# Designing a nanobody against a Pedobacter response regulator

A methionine sits on a helix of the target, a response regulator from Pedobacter, offering a flexible, hydrophobic side chain among charged and polar neighbours. Our nanobody is modelled against this patch.

Target sequence: MKKSTSNKWSCAVVDDDATMVTVLENYISQISKLKLVGSYTDPKEALNKLGQGQEVDFLFLDIKMEISGLDMARMLRNKINHIIFITAYKQFALEAFQVHCDHYLVKPVDFSKFLSAINDVVKRKRRQEILTAGFESKETY

Starting nanobody: EVQLVESGGGLVQAGGSLRLSCVASGITISSRPLAWYRQPPGNERDWVATIYDTKLIYADSVKGRFTVSRDNAKNTLYLQMNSLEPEDTATYYCWDSDNNIWGQGTLVTVSS

Co-folded model of the target and the binder:
Amino acid sequence: MKKSTSNKWSCAVVDDDATMVTVLENYISQISKLKLVGSYTDPKEALNKLGQGQEVDFLFLDIKMEISGLDMARMLRNKINHIIFITAYKQFALEAFQVHCDHYLVKPVDFSKFLSAINDVVKRKRRQEILTAGFESKETY
Amino acid sequence: EVQLVESGGGLVQAGGSLRLSCVASGITISSRPLAWYRQPPGNERDWVATIYDTKLIYADSVKGRFTVSRDNAKNTLYLQMNSLEPEDTATYYCWDSDNNIWGQGTLVTVSS
């Protein structure tokens, strides 16, 4: 029997803008439930490390890079539980939906929007788990 | 059950060529992203190339020398390696990201 755990959700950041990576690292440091396991400004390095590493709970991913974030999402589908795009470009929202991203944020993104996106993903996942289990509520022991 | 089996590795002289195969079972390779990775002796595994849909993406160290292709009728992924260098010596693995399944690897040794 496994205990329920309060382990932090692992997360990684990929954006070829180093300033944006620093901003997102700072936001993540303010969220006690997140643990940053990788930050990448080079999408090739990100693909290398994330493709062979442990599964990651959240990936915060830019789109316009040497390897497109849309392409990276397809390549890393089963290594990442939740993908949140953070990009300057609105026009890729339909394509992001097709790669099954969990959220799409248009830069600039302040801390409030960042946190809200994570909370939305967590709520949606919990409701989906309840519906799949056939129960409307959880029991706590 | 999903399996990937690499073959075609061996000893080759620098400047030579070699073609690796990755035969898949339990999946249809035409419908999914697939990748080649390599692990040089004593080092971590490194990404080599990825194929998905019609797109081919290569690591800088192999671009222009290596070519990925697939034969849907044989359900096989290929890595054509040309102009081999000693630094290409590694165990080569194919990877199916959808199932997070790796092959067992095939060793390539490039002698100078």

All structures here, and all effects on binding, are computed rather than measured. Residues are numbered sequentially along each chain, not by an antibody convention.

The methionine is target M75. At the start, binder P33 in CDR1, T50 and I57 in CDR2, and S97 in CDR3 gather around it, while the binder's framework meets the target helix running from K44 to Q52. Each trial alters the best design so far, called the parent.

## Trial 1: D98Q

The D98Q variant's affinity is estimated to be lower than the parent's. Binder D98, in CDR3, hydrogen-bonds to target N78 through its backbone. Glutamine could in principle keep that bond, so the lost negative charge may matter, but the variant cannot be placed reliably enough to tell. D98 stays.

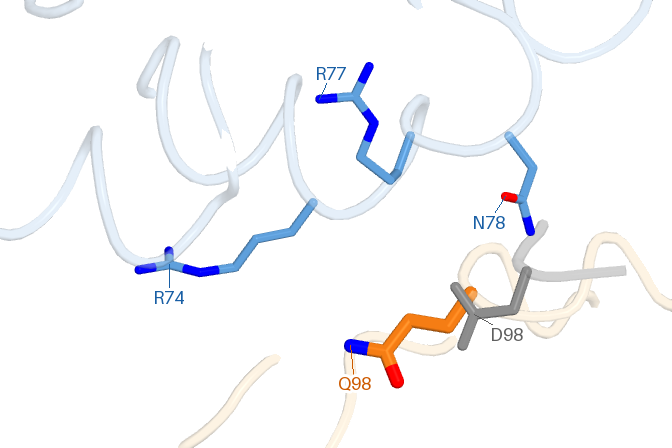
D98Q beside target R74, R77 and N78, with the old side chain gray, the new one orange and the target's residues blue. In every panel, a dashed line is a polar contact in that particular model; the text counts only contacts that most of the models share.

## Trial 2: Y52N/I57R

The Y52N/I57R variant is predicted to bind far worse. In the parent's CDR2, Y52 rests against target D71 and R74, and I57 against target I67 and M75. The variant, which has no dependable pose, gives up an aromatic ring and brings a charge to a hydrophobic patch. Either could be responsible, and neither is kept.

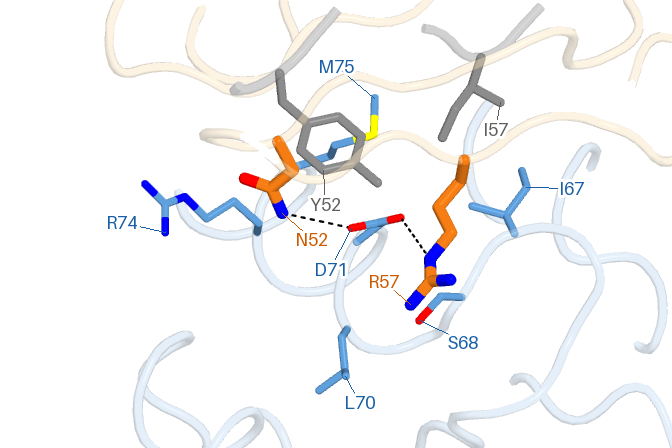
Y52N/I57R with target I67, D71, R74 and M75.

## Trial 3: S97P

The expectation is that S97P weakens binding. Binder S97 touches target M75 and hydrogen-bonds to its backbone, while its own backbone bonds to target N78. Proline removes the hydroxyl and restricts the main chain, which may disturb this part of CDR3. The variant's position on the target is uncertain, and the parent stands.

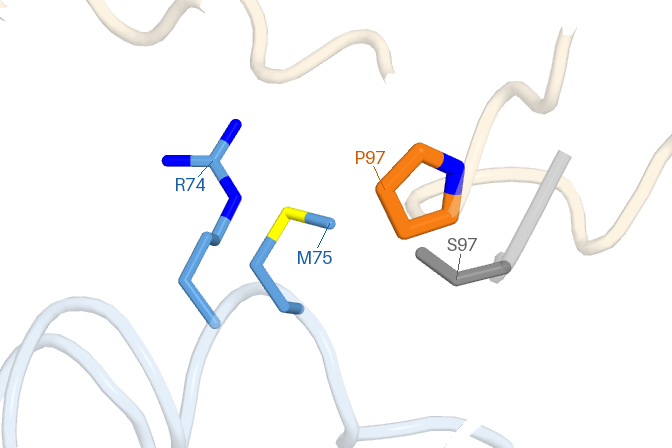
S97P with target R74 and M75.

## Trial 4: P33I

What P33I does, in the model, is sharply reduce binding. Binder P33 lies against target M75. Isoleucine is also hydrophobic, yet no convincing complex emerges, suggesting that proline's compact ring or its hold on the shape of CDR1 matters. The substitution is dropped.

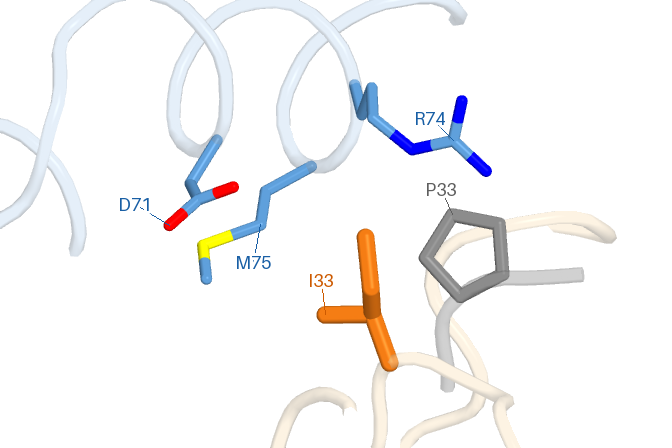
P33I with target D71, R74 and M75.

## Trial 5: S97Y

S97Y is predicted to leave the nanobody binding more tightly. Serine's hydrogen bonds to target M75 and N78 disappear, but tyrosine still touches M75 and reaches target L47 and G51. Covering more nonpolar surface plausibly outweighs the lost bonds.

Elsewhere, binder Y37 gains contact with target Q52, and binder W95 leaves target K79. Binder D60 stops packing against target K44 but escapes the like charge of target E66. S97Y is carried forward.

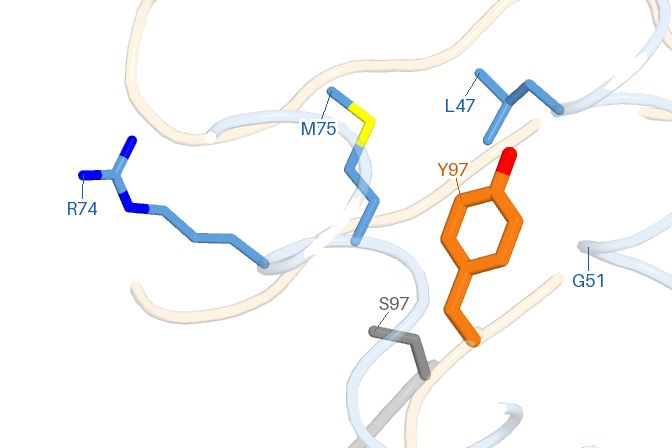
S97Y with target L47, G51, R74 and M75.

## Trial 6: Y52N

The computed effect of Y52N is strongly unfavorable for binding. In the new parent, Y52 lies across target R74 and M75, a surface that the shorter, polar asparagine probably cannot cover. The variant finds no clear placement, so this substitution is damaging even without I57R. Y52 stays.

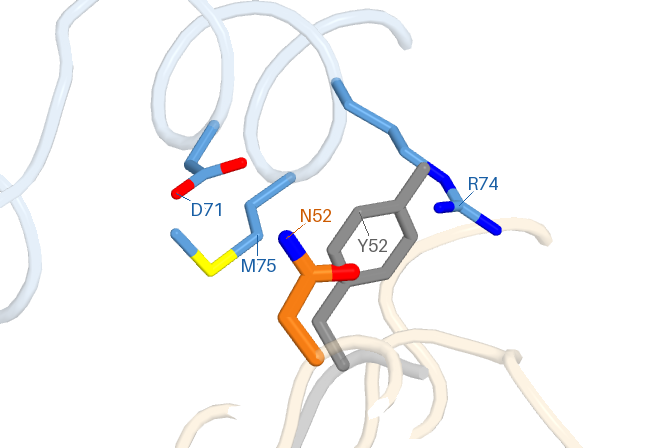
Y52N with target D71, R74 and M75.

## Trial 7: K55G/I57L

For K55G/I57L, estimated affinity falls below the parent's. Binder K55, in CDR2, touches target D71 and forms a salt bridge with it, whereas glycine makes no lasting contact. Binder L57 keeps isoleucine's partners, target I67 and M75.

Binder Y52 trades packing against target R74 for a hydrogen bond to D71. Like charges also shift: binder D60 nears target E66, and binder K63 leaves target K44. The lost salt bridge is a likely cause, though not an isolated one. Both substitutions are dropped.

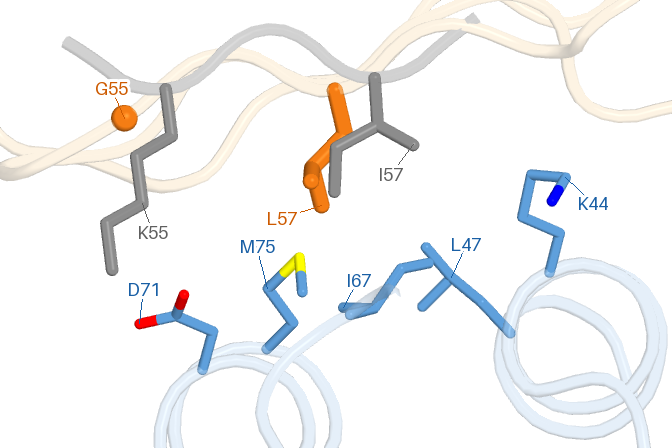
K55G/I57L with target I67, D71 and M75.

## Trial 8: Y97I/D98H

The Y97I/D98H variant binds far worse in the model. Binder Y97 spans target L47, G51 and M75, and the backbone of binder D98 bonds to target N78. Isoleucine has less reach and histidine removes a negative charge, but their effects cannot be separated, and the variant's contacts are unresolved. The parent is retained.

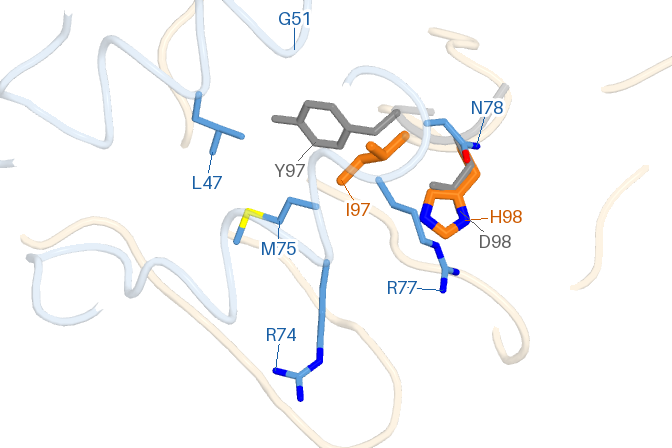
Y97I/D98H with target L47, G51, M75 and N78.

## Trial 9: P33W

The prediction is that P33W greatly weakens binding. A bulky indole replaces the small binder ring that meets target M75, and no trustworthy pose results. Crowding or a change in CDR1 shape would fit both this result and the one for isoleucine. P33 stays.

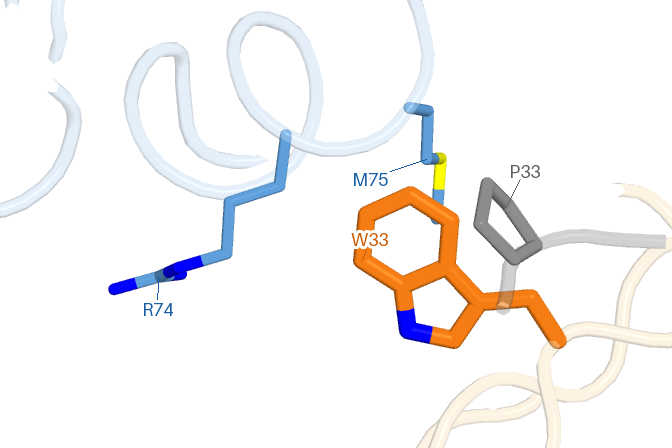
P33W with target R74 and M75.

## Trial 10: Y52T

What Y52T does is cut predicted binding steeply, leaving the complex poorly defined. Threonine has a hydroxyl, as tyrosine does, but lacks the broad ring that the binder lays over target R74 and M75. As with asparagine, a small polar side chain seems an inadequate replacement, and it is discarded.

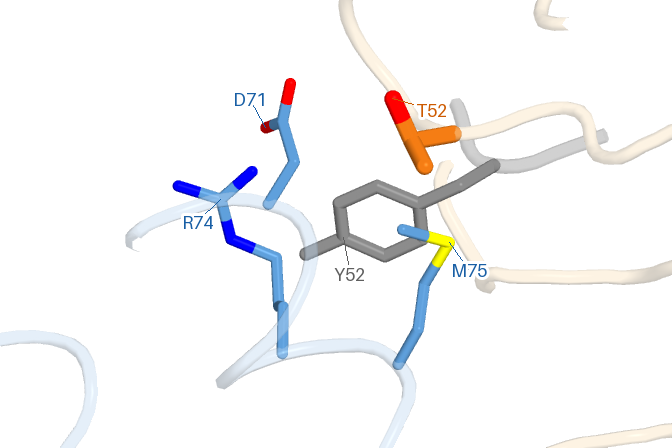
Y52T with target D71, R74 and M75.

## Trial 11: P33R

P33R is expected to leave the nanobody binding much less tightly. Proline's contact with target M75 gives way to an uncertain arrangement. Arginine might be repelled by target R74, but uncharged replacements also fare badly, so the loss of proline's shape is the simpler inference. The parent is unchanged.

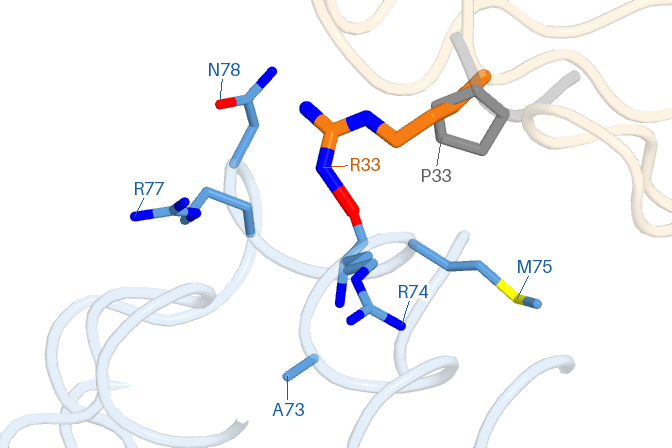
P33R with target R74, M75, R77 and N78.

## Trial 12: S31E/N99S

The computed effect of S31E/N99S is favorable for binding. Neither binder position, 31 in CDR1 or 99 in CDR3, touches the target consistently before or after. A hydrogen bond appears elsewhere, between the backbone of binder Y58 and target K44, but the local contacts do not explain the gain. Both substitutions are carried forward, with neither credited alone.

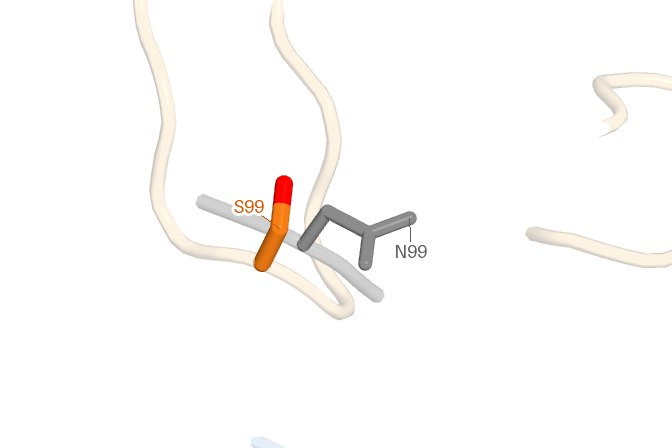
N99S, with no target residue near enough to be drawn.

## Trial 13: Y97R

The Y97R variant's affinity is estimated to be far below the parent's. Binder Y97 now sits against target L47, G51 and L76, all nonpolar. Arginine is long, but its charge would probably be costly to bury there. The variant settles into no reliable pose, and Y97 stays.

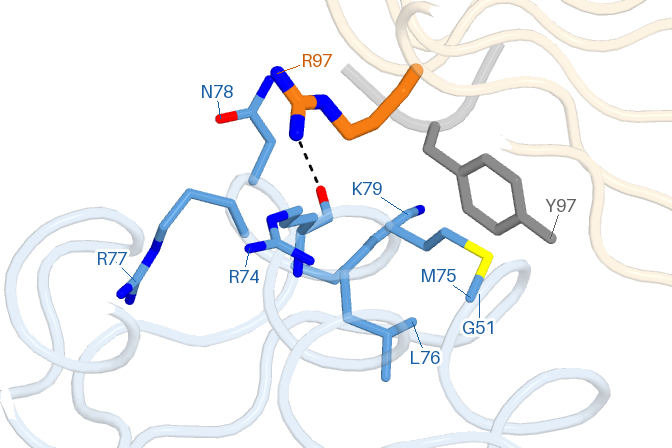
Y97R with target G51, R74, M75, L76 and K79.

## Trial 14: Y52K/Y58L

The Y52K/Y58L variant is modelled as binding much worse. In the parent's CDR2, Y52 covers target R74 and M75, and the Y58 backbone bonds to target K44. The new contacts cannot be established. Losing the ring at 52 could be enough, judging by earlier trials, but Y58L is never tested alone. Neither is kept.

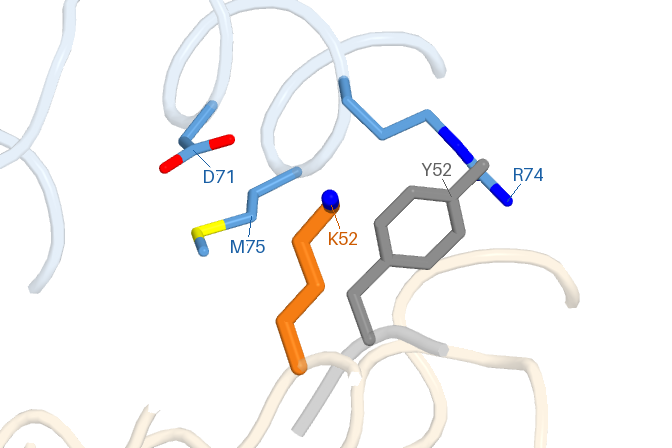
Y52K with target D71, R74 and M75.

## Trial 15: D98Q

On the current parent, D98Q is again expected to weaken binding. Here binder D98 touches target N78 and hydrogen-bonds to it through its side chain. Q98 still touches N78 but bonds through its backbone. The two trials together suggest that the short, negative aspartate better suits this arginine-bearing helix, and it is retained.

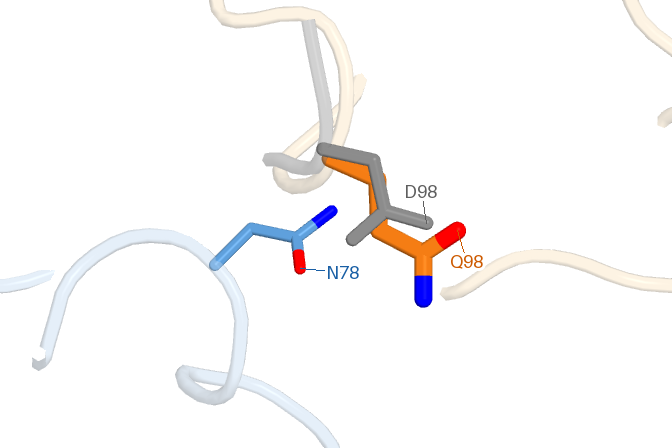
D98Q with target N78.

## Trial 16: I57F

What I57F does is boost predicted binding. Binder I57 touches target I67 and M75, whereas phenylalanine touches only I67. Around it the interface adjusts: binder P33 gains contact with target R74, binder Y52 with target D71, and binder D98 forms a salt bridge with R74.

Binder Y37 and D46 lose hydrogen bonds to target N48, and binder T50 leaves target M75. The larger ring may help by seating the loops better against D71 and R74. I57F is carried forward.

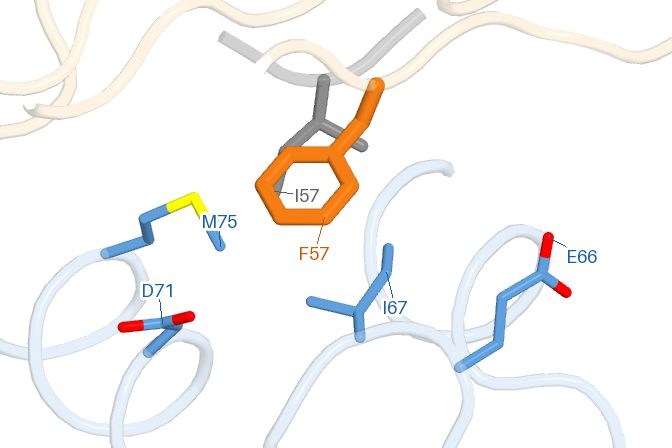
I57F with target E66, I67, D71 and M75.

## Trial 17: P33I/Y52R

P33I/Y52R is predicted to leave the nanobody binding far less tightly. In the parent, P33 meets target R74 and M75, and Y52 meets target D71 and R74. The variant cannot be placed with confidence. Both positions have already proved sensitive, so either substitution could account for the loss, and both are rejected.

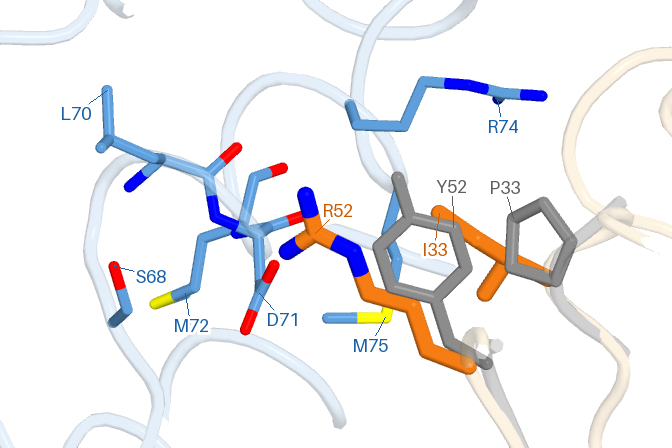
P33I/Y52R laid onto the parent's pose, with target D71, R74 and M75.

## The final design and what the target wants

The best design is S31E/I57F/S97Y/N99S. It is predicted to bind far better than the starting nanobody, and its interface is modelled with confidence.

Final sequence: EVQLVESGGGLVQAGGSLRLSCVASGITISERPLAWYRQPPGNERDWVATIYDTKLFYADSVKGRFTVSRDNAKNTLYLQMNSLEPEDTATYYCWDYDSNIWGQGTLVTVSS

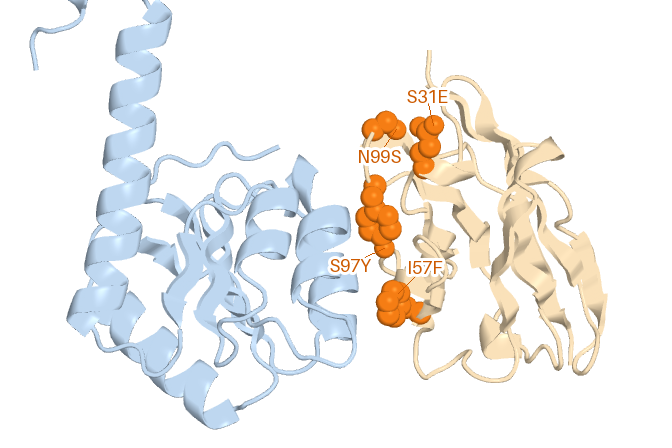
The whole final complex, with the target pale blue, the binder pale orange and the side chains of S31E/I57F/S97Y/N99S as orange spheres.

The predictions favor rings on the hydrophobic surface around target M75: a compact proline at binder position 33 against R74 and M75, tyrosine at 97 against L47 and M75, and phenylalanine at 57 against I67. They also favor tyrosine at binder position 52, lying against target D71 and R74.

Complementary charges border this surface. Binder K55 pairs with target D71, binder D60 with target K44, and binder D98 with target R74 while its backbone bonds to N78. The framework contributes too, with binder W47 against target K44, L47 and N48, and binder Y37, R45 and W102 at target Q52. The framework residues, like CDR3's W95 against target G51, are never varied, so their best side chains remain unknown. Binder E31 and S99 are favored as a pair, for reasons that are unclear.

In the binder, the predictions argue against replacing P33 with larger side chains, Y52 with small polar ones, or Y97 with arginine. They also disfavor proline at 97, glutamine at 98 and the K55G/I57L pair. They favor a binder that covers the target's nonpolar patch while keeping the salt bridges around it.